# Reading a minibinder interface on a VOC family protein

The target was a VOC family protein from an Acidimicrobiia bacterium, possibly just one domain of it.

Target sequence: MAVDHTGVMFTSEDTVEILSCMEDLAVRGDGRGWLNLLPWVEDEDRPPTSPLGRMFSARGPEIPQATWVPQHRRGRSTVRATIGISHPTGRFAVRRLAENGVHVPQAWTVRQDHVRRGLVFELPDGVGAAEVLRFLMAATEVLSGVATDGRWVADIAVQRGSRRG

The site combined a face of β-strands with flanking loops rich in arginine. Against it sat a helical minibinder of 82 residues.

Starting binder: SNFMDIIMAILNSGDFTIEEVKELMEELIKADNYFSLSLFLFRIFSDEEVSKEFKEKLKKLTKDFGEDDEYVKEFYEEYLER

Computed backbone of the complex, before any changes:
Amino acid sequence: MAVDHTGVMFTSEDTVEILSCMEDLAVRGDGRGWLNLLPWVEDEDRPPTSPLGRMFSARGPEIPQATWVPQHRRGRSTVRATIGISHPTGRFAVRRLAENGVHVPQAWTVRQDHVRRGLVFELPDGVGAAEVLRFLMAATEVLSGVATDGRWVADIAVQRGSRRG
Amino acid sequence: SNFMDIIMAILNSGDFTIEEVKELMEELIKADNYFSLSLFLFRIFSDEEVSKEFKEKLKKLTKDFGEDDEYVKEFYEEYLER
Repeated sequence: MAVDHTGVMFTSEDTVEILSCMEDLAVRGDGRGWLNLLPWVEDEDRPPTSPLGRMFSARGPEIPQATWVPQHRRGRSTVRATIGISHPTGRFAVRRLAENGVHVPQAWTVRQDHVRRGLVFELPDGVGAAEVLRFLMAATEVLSGVATDGRWVADIAVQRGSRRG
Repeated sequence: SNFMDIIMAILNSGDFTIEEVKELMEELIKADNYFSLSLFLFRIFSDEEVSKEFKEKLKKLTKDFGEDDEYVKEFYEEYLER
């Protein structure tokens, strides 16, 4: 199936466009929309990438990537929203967030906090796009292997519904 | 390659097979993408529309991958092993 990707550049001070996109993803309810979010990094600030370096790395990527899959329906079930952050900062990411003033809401489930597999949350029903974005920006800044300056690149993904029928 | 696109295409197909799951797990491991691998597995195991029989096959498959892969072994031990 084909997936349409739309890039949205934004800053921490101007989130109107990205929030509108995220709200549109959330109202779909069909599981066919999701968000990837990364801090913007100038080409000269990107860490070197080599096949050998990746093979010997025990941690995630220096430029973290956040993913949000909104809550949606699947058959008779509701699939809760998921947040994931692939990051290089090692074990105990939730503790590291707390030490930096980023607190995971009590109602969120920490599904995974692992050195290589990353950080994964399951969200309760009804968490809005603004709360998600606020958390993703704050958490990604703390869990970044590179300096961040409040510029962001979002990838809005929408899977087209052309199917066997 | 964009692994999320592939993961979501499989999950949203509604009739994916254990062979398709195995092939994607192999590619994710080869790419050293344990983050996406974890998301994929969590989605299948949490999915009430996926049969218990399918989940048992996947649990065994995950155990088998864990024989040669530390991070898959840890996933199995933490979430799938009783």

Every structure and binding effect described here was computed, not measured. Each round applied three changes together to the current lead, initially the starting design, so individual causes could only be inferred.

## Helix 1 and the strand face

Round 1 made D5E, M8F and L39A. Binder D5 had touched target V3 and hydrogen-bonded to H5, while binder M8 and L39 lay against target W34 and V120, respectively. According to the prediction, the variant bound far worse than the starting design. It could not be placed reliably on the target, so no new contacts could be read.

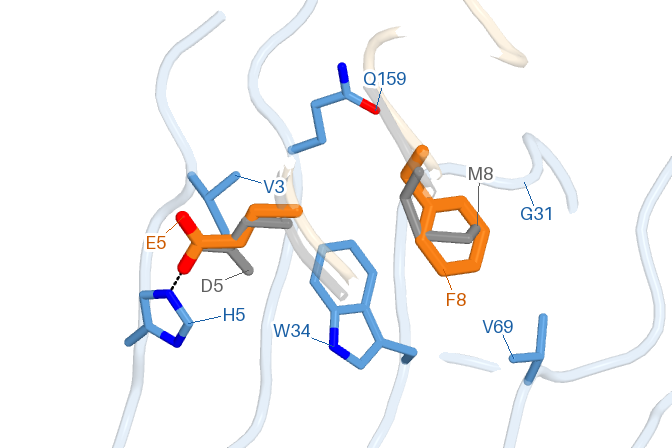
D5E and M8F near target V3, H5 and W34, with old side chains gray, new ones orange and target residues blue. The close-ups each come from a single predicted structure, whose polar contacts are dashed; the text goes by what most predictions agree on, which may be fewer bonds.

Round 2 tried D5A, F42H and Y71L. Besides D5, this involved binder F42, which rested on target R111, Q112 and V120, and binder Y71, which met target H114 and R116. Predicted binding fell sharply. A5 touched target W34 instead of H5, H42 had only a hydrogen bond to target Q112, and L71 kept only target R116. Reduced nonpolar contact and the missing bond to H5 were plausible causes.

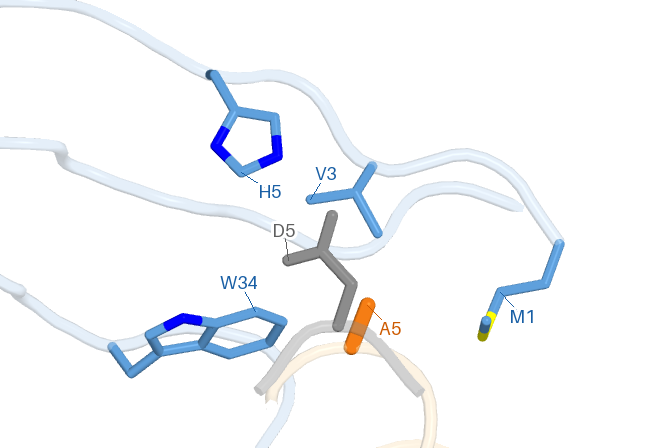
D5A beside target V3, H5 and W34.

## The arginine loops

Round 3 introduced D15G, D47A and E78Q. Binder D15 had no steady partner, but D47 and E78 formed salt bridges with target R74 and R117, respectively. The model expected binding to fall. A47 lost contact and Q78 made a neutral hydrogen bond to target R117. Binder E49 took up a bridge to target R74, apparently too little compensation for removing acids from such a basic site.

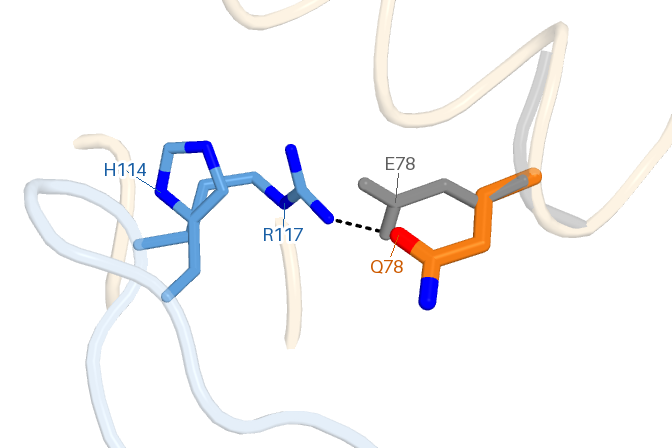
E78Q beside target H114 and R117.

Round 4 combined N12M, F35I and F75L. Binder N12 had hydrogen-bonded to target Q159 and the G31 backbone, F35 covered target G84, I85, S86 and R117, and F75 leaned on R117. The variant was predicted to bind about as well as the current lead. M12 gave up the hydrogen bonds but touched target G31, I35 still covered the strand, and L75 still met target R117. Aliphatic side chains seemed adequate here.

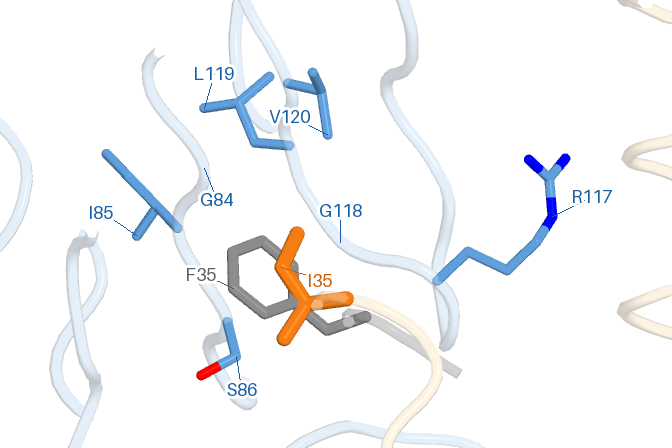
F35I over target G84, I85 and S86.

Round 5 made G14W, E74Y and E78W. Binder G14 had grazed target R74, E74 hydrogen-bonded to target H114, and both E74 and E78 paired with target R117. Computed binding dropped steeply. W14 reached target R74 and G75, Y74 lay against target H114 and R117, and W78 found no steady partner. The added aromatic surface probably could not replace charge pairing.

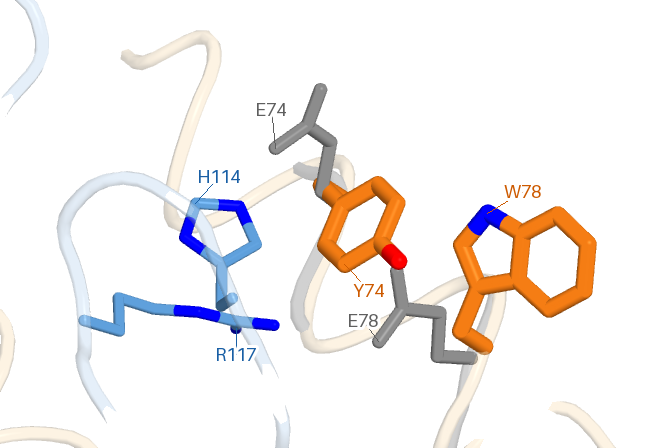
E74Y and E78W near target H114 and R117.

## The rim of the site

Round 6 tried A9V, D32G and K73R. Binder A9 had only brushed target Q159, D32 formed a salt bridge with target R116, and K73 had no steady contact. The model expected binding to rise, and this variant became the current lead. V9 settled against target Q159, G32 hydrogen-bonded to target R116 through its backbone, and R73 stayed free. A snugger fit at position 9 or glycine's freedom in the loop may have helped.

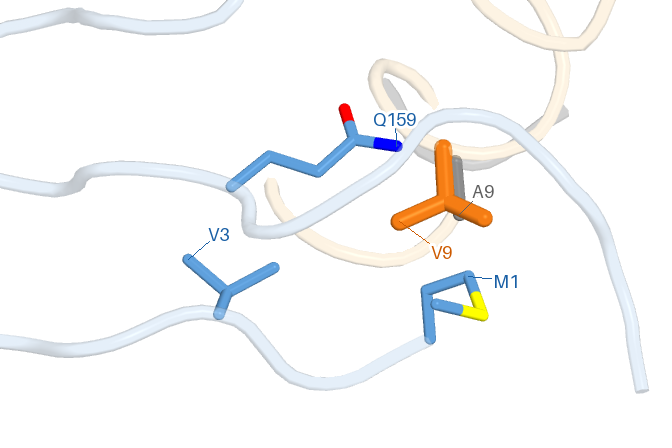
A9V near target V3 and Q159.

Round 7 introduced N12A, F42L and E78D, at binder positions facing target G31 and Q159, the V120 patch, and R117, respectively. According to the prediction, binding was essentially unchanged. A12 made only glancing contacts, L42 retained target R111, and D78 preserved the salt bridge. As in round 4, the hydrogen bonds of binder N12 looked dispensable.

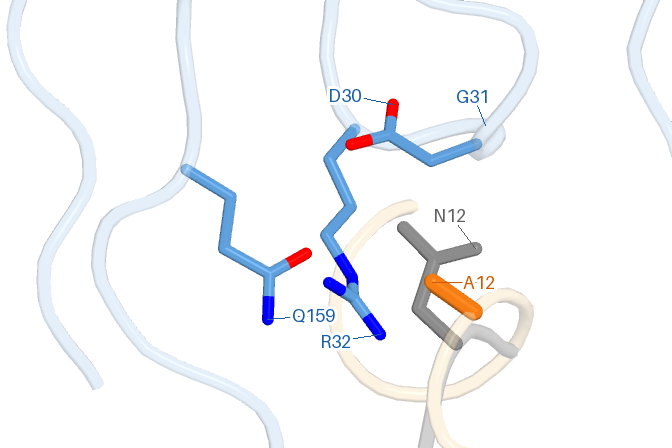
N12A near target G31, R32 and Q159.

Round 8 made S13D, D15K and R43M. In the current lead, binder S13 hydrogen-bonded to target R164, D15 formed a salt bridge with it, and R43 skimmed target V69, V79 and T82. Predicted binding stayed flat. D13 and K15 had no steady partners, and M43 just reached target V69. The links to R164, near the target's chain end, apparently contributed little.

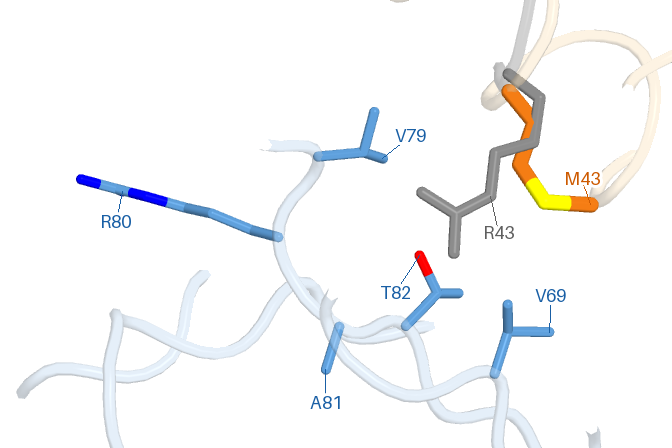
R43M near target V69, V79 and T82.

Round 9 combined D5M, V9R and E49H. Binder D5 had contacted target V3 and H5, V9 target Q159, and E49 target R74 and G75. The model expected a large fall in binding. M5 lay on target V3 and W34 without bonding to H5, R9 turned to target M1, and H49 touched target R74 and bonded to its backbone. Losing acids while adding an arginine probably suited this positive surface poorly.

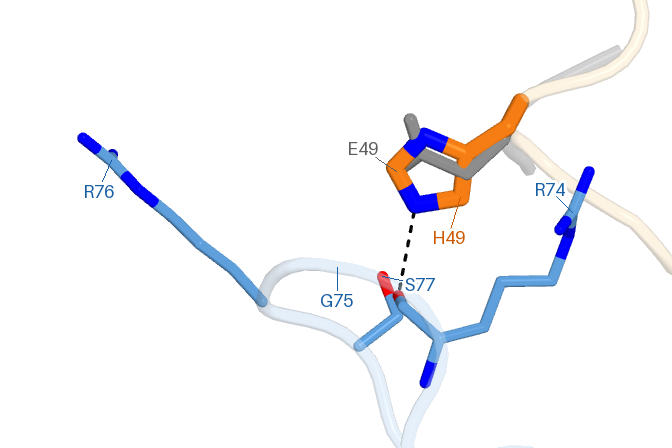
E49H beside target R74 and G75.

## Helices 3 and 5 around target R111 to R117

Round 10 tried D5V, G32L and Y71D. Binder D5 had bonded to target H5, G32 to target R116, and Y71 rested on target H114 and R116 with a backbone bond to R117. The variant was predicted to bind far worse. V5 and L32 lost their hydrogen bonds, while D71 gained a salt bridge to target R116 but left H114. A new charge pair evidently did not outweigh the combined losses.

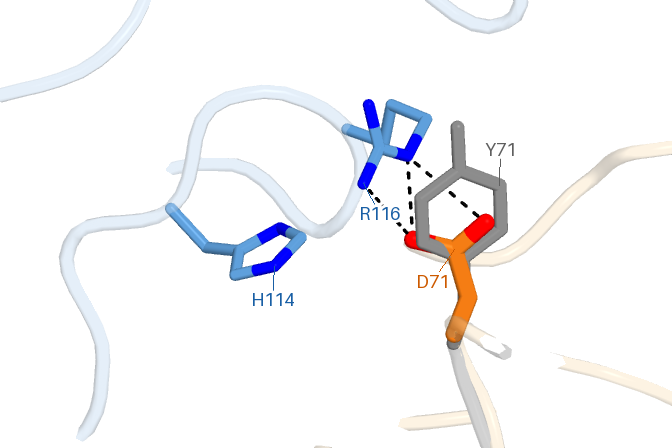
Y71D beside target H114 and R116.

Round 11 made S36H, E78D and Y79H. Binder S36 had no steady contact, E78 paired with target R117, and Y79 lay against target R111 and hydrogen-bonded to its backbone. Predicted binding went up, and all three changes were carried forward. D78 kept the bridge, H36 brushed target Q65, and H79 lightly touched target R111, Q112 and R117. These contacts did not explain the gain.

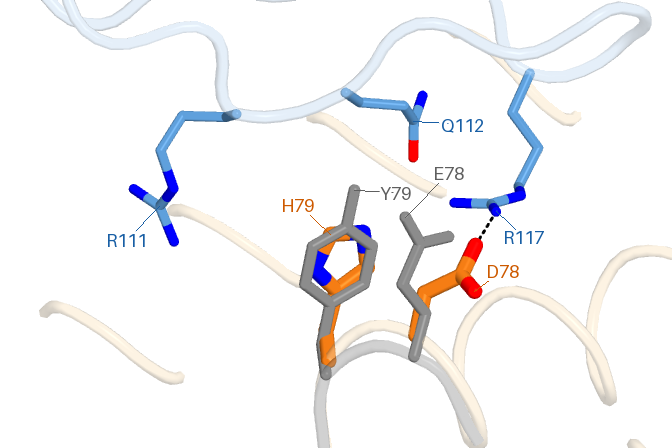
Y79H and E78D near target R111, Q112 and R117.

Round 12 revisited N12A and F42L, adding R43Q. Binder N12 and F42 had their original partners, and R43 hydrogen-bonded to target H72. The model expected binding to hold. A12 and Q43 made only light contacts, while L42 stayed against target R111 and V120. Leucine probably preserved enough of phenylalanine's nonpolar surface.

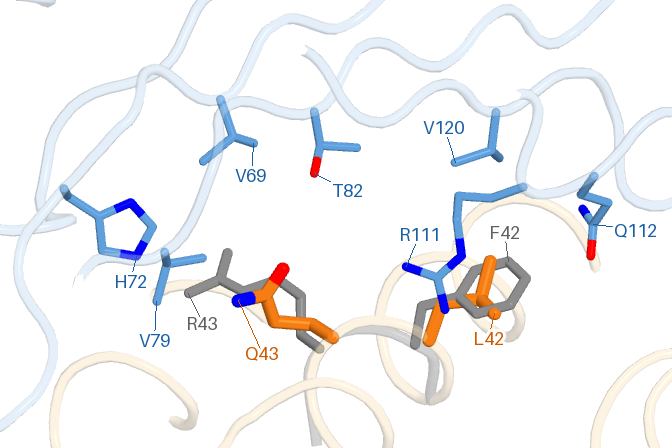
F42L and R43Q near target H72, V79, R111 and V120.

## The loop at target R74

Round 13 introduced D5P, E20L and E49R. Binder D5 had met target V3 and H5, E20 had no steady partner, and E49 lay along target R74 and G75. According to the prediction, the variant bound worse than the current lead. P5 touched target W34, L20 stayed free, R49 moved to target S77, and binder D47 lost its bridge to target R74. Charge repulsion may have disturbed this loop, though the bond to target H5 was also gone.

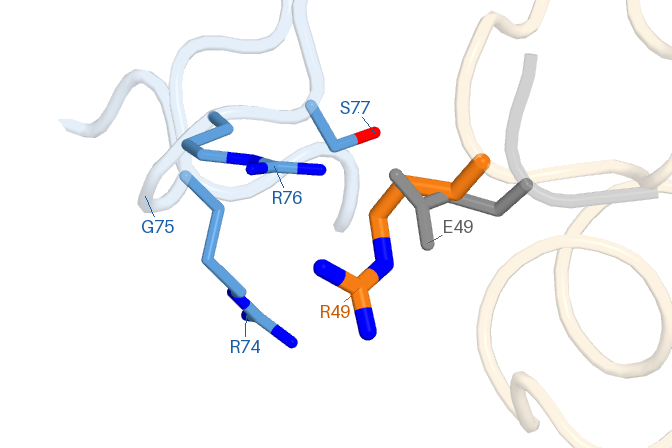
E49R beside target R74, G75, R76 and S77.

## The surface around target Q112 and R117

Round 14 made F42T, F75W and D78Q. Binder F42 had covered target R111, Q112 and V120, while F75 and D78 both engaged target R117. Computed binding fell a long way. T42 lost contact, W75 still leaned on target R117, and Q78 replaced the salt bridge with a hydrogen bond. Threonine was probably too short to fill the space, and the lost charge may have added to the cost.

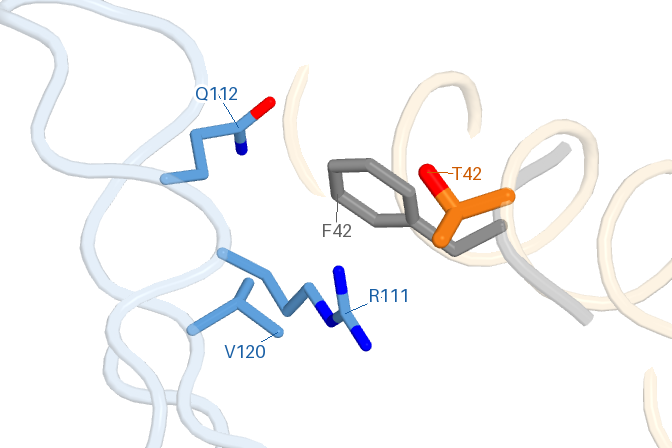
F42T near target R111, Q112 and V120.

Round 15 tried F16I, S38L and E74M. Binder F16 had grazed target R74, while S38 and E74 hydrogen-bonded to target Q112 and H114, respectively. The model expected binding to fall sharply. I16 lost contact, and L38 and M74 touched the old partners without bonding to them. Binder F42 lost target Q112 and V120, suggesting that the bulkier L38 crowded its neighbour.

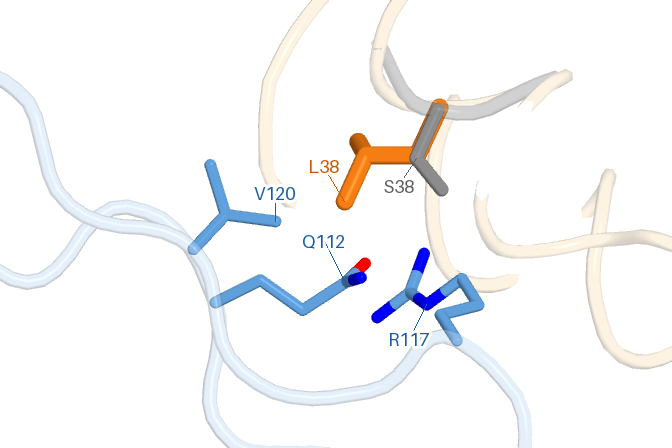
S38L near target Q112, R117 and V120.

Round 16 combined S13E, Y71F and F75S. Binder S13 had touched target R163, Y71 target H114 and R116, and F75 target R117. The variant was predicted to bind far worse. E13 gained a salt bridge to target R163 and F71 kept tyrosine's partners, but S75 scarcely reached target R117. Uncovering that arginine was a likely cause, although the missing tyrosine hydroxyl could not be excluded.

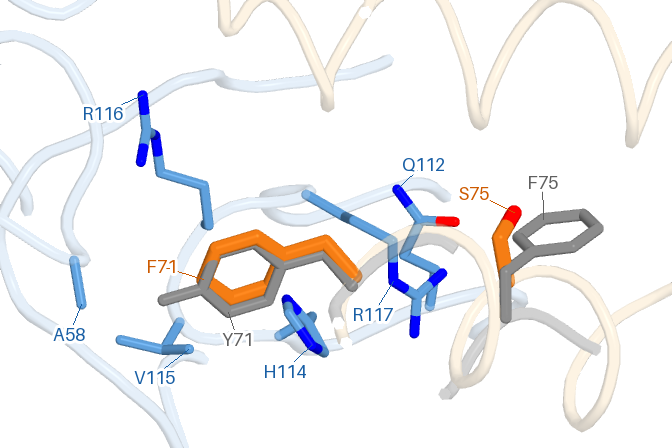
Y71F and F75S near target H114, R116 and R117.

## What the target asked of a binder

The best design came from round 11 and carried A9V, D32G, K73R, S36H, E78D and Y79H. It was predicted to bind far better than the start, with a confidently modelled interface.

Final binder: SNFMDIIMVILNSGDFTIEEVKELMEELIKAGNYFHLSLFLFRIFSDEEVSKEFKEKLKKLTKDFGEDDEYVREFYEDHLER

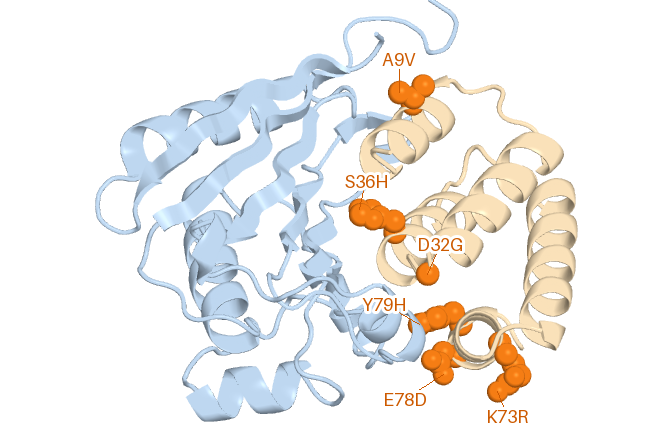
The final complex, with the target pale blue, the binder pale orange and side chains that differ from the start as orange spheres.

The predictions favored sizeable nonpolar side chains on the binder: phenylalanine or isoleucine at 35 over target G84 to S86, and phenylalanine or leucine at 42 by target R111 and at 75 against target R117. Binder M4, M8 and L39 covered the strand face around target W34 and V120, and V9 met target Q159.

Around these, the predictions favored binder D5 at target H5, S38 at target Q112, Y71 and E74 at target H114, acids at 47 and 49 by target R74, and an acid at 78 for target R117. Every variant replacing D5 fared worse, although always alongside other changes. Binder positions 12 and 43 were more forgiving.

The changes to avoid, judging by these grouped predictions, were stripping the acids that faced target H5, R74 and R117, putting small polar residues at binder positions 42 or 75, and adding bulk at 38. Extra salt bridges at the rim did not make up for such losses.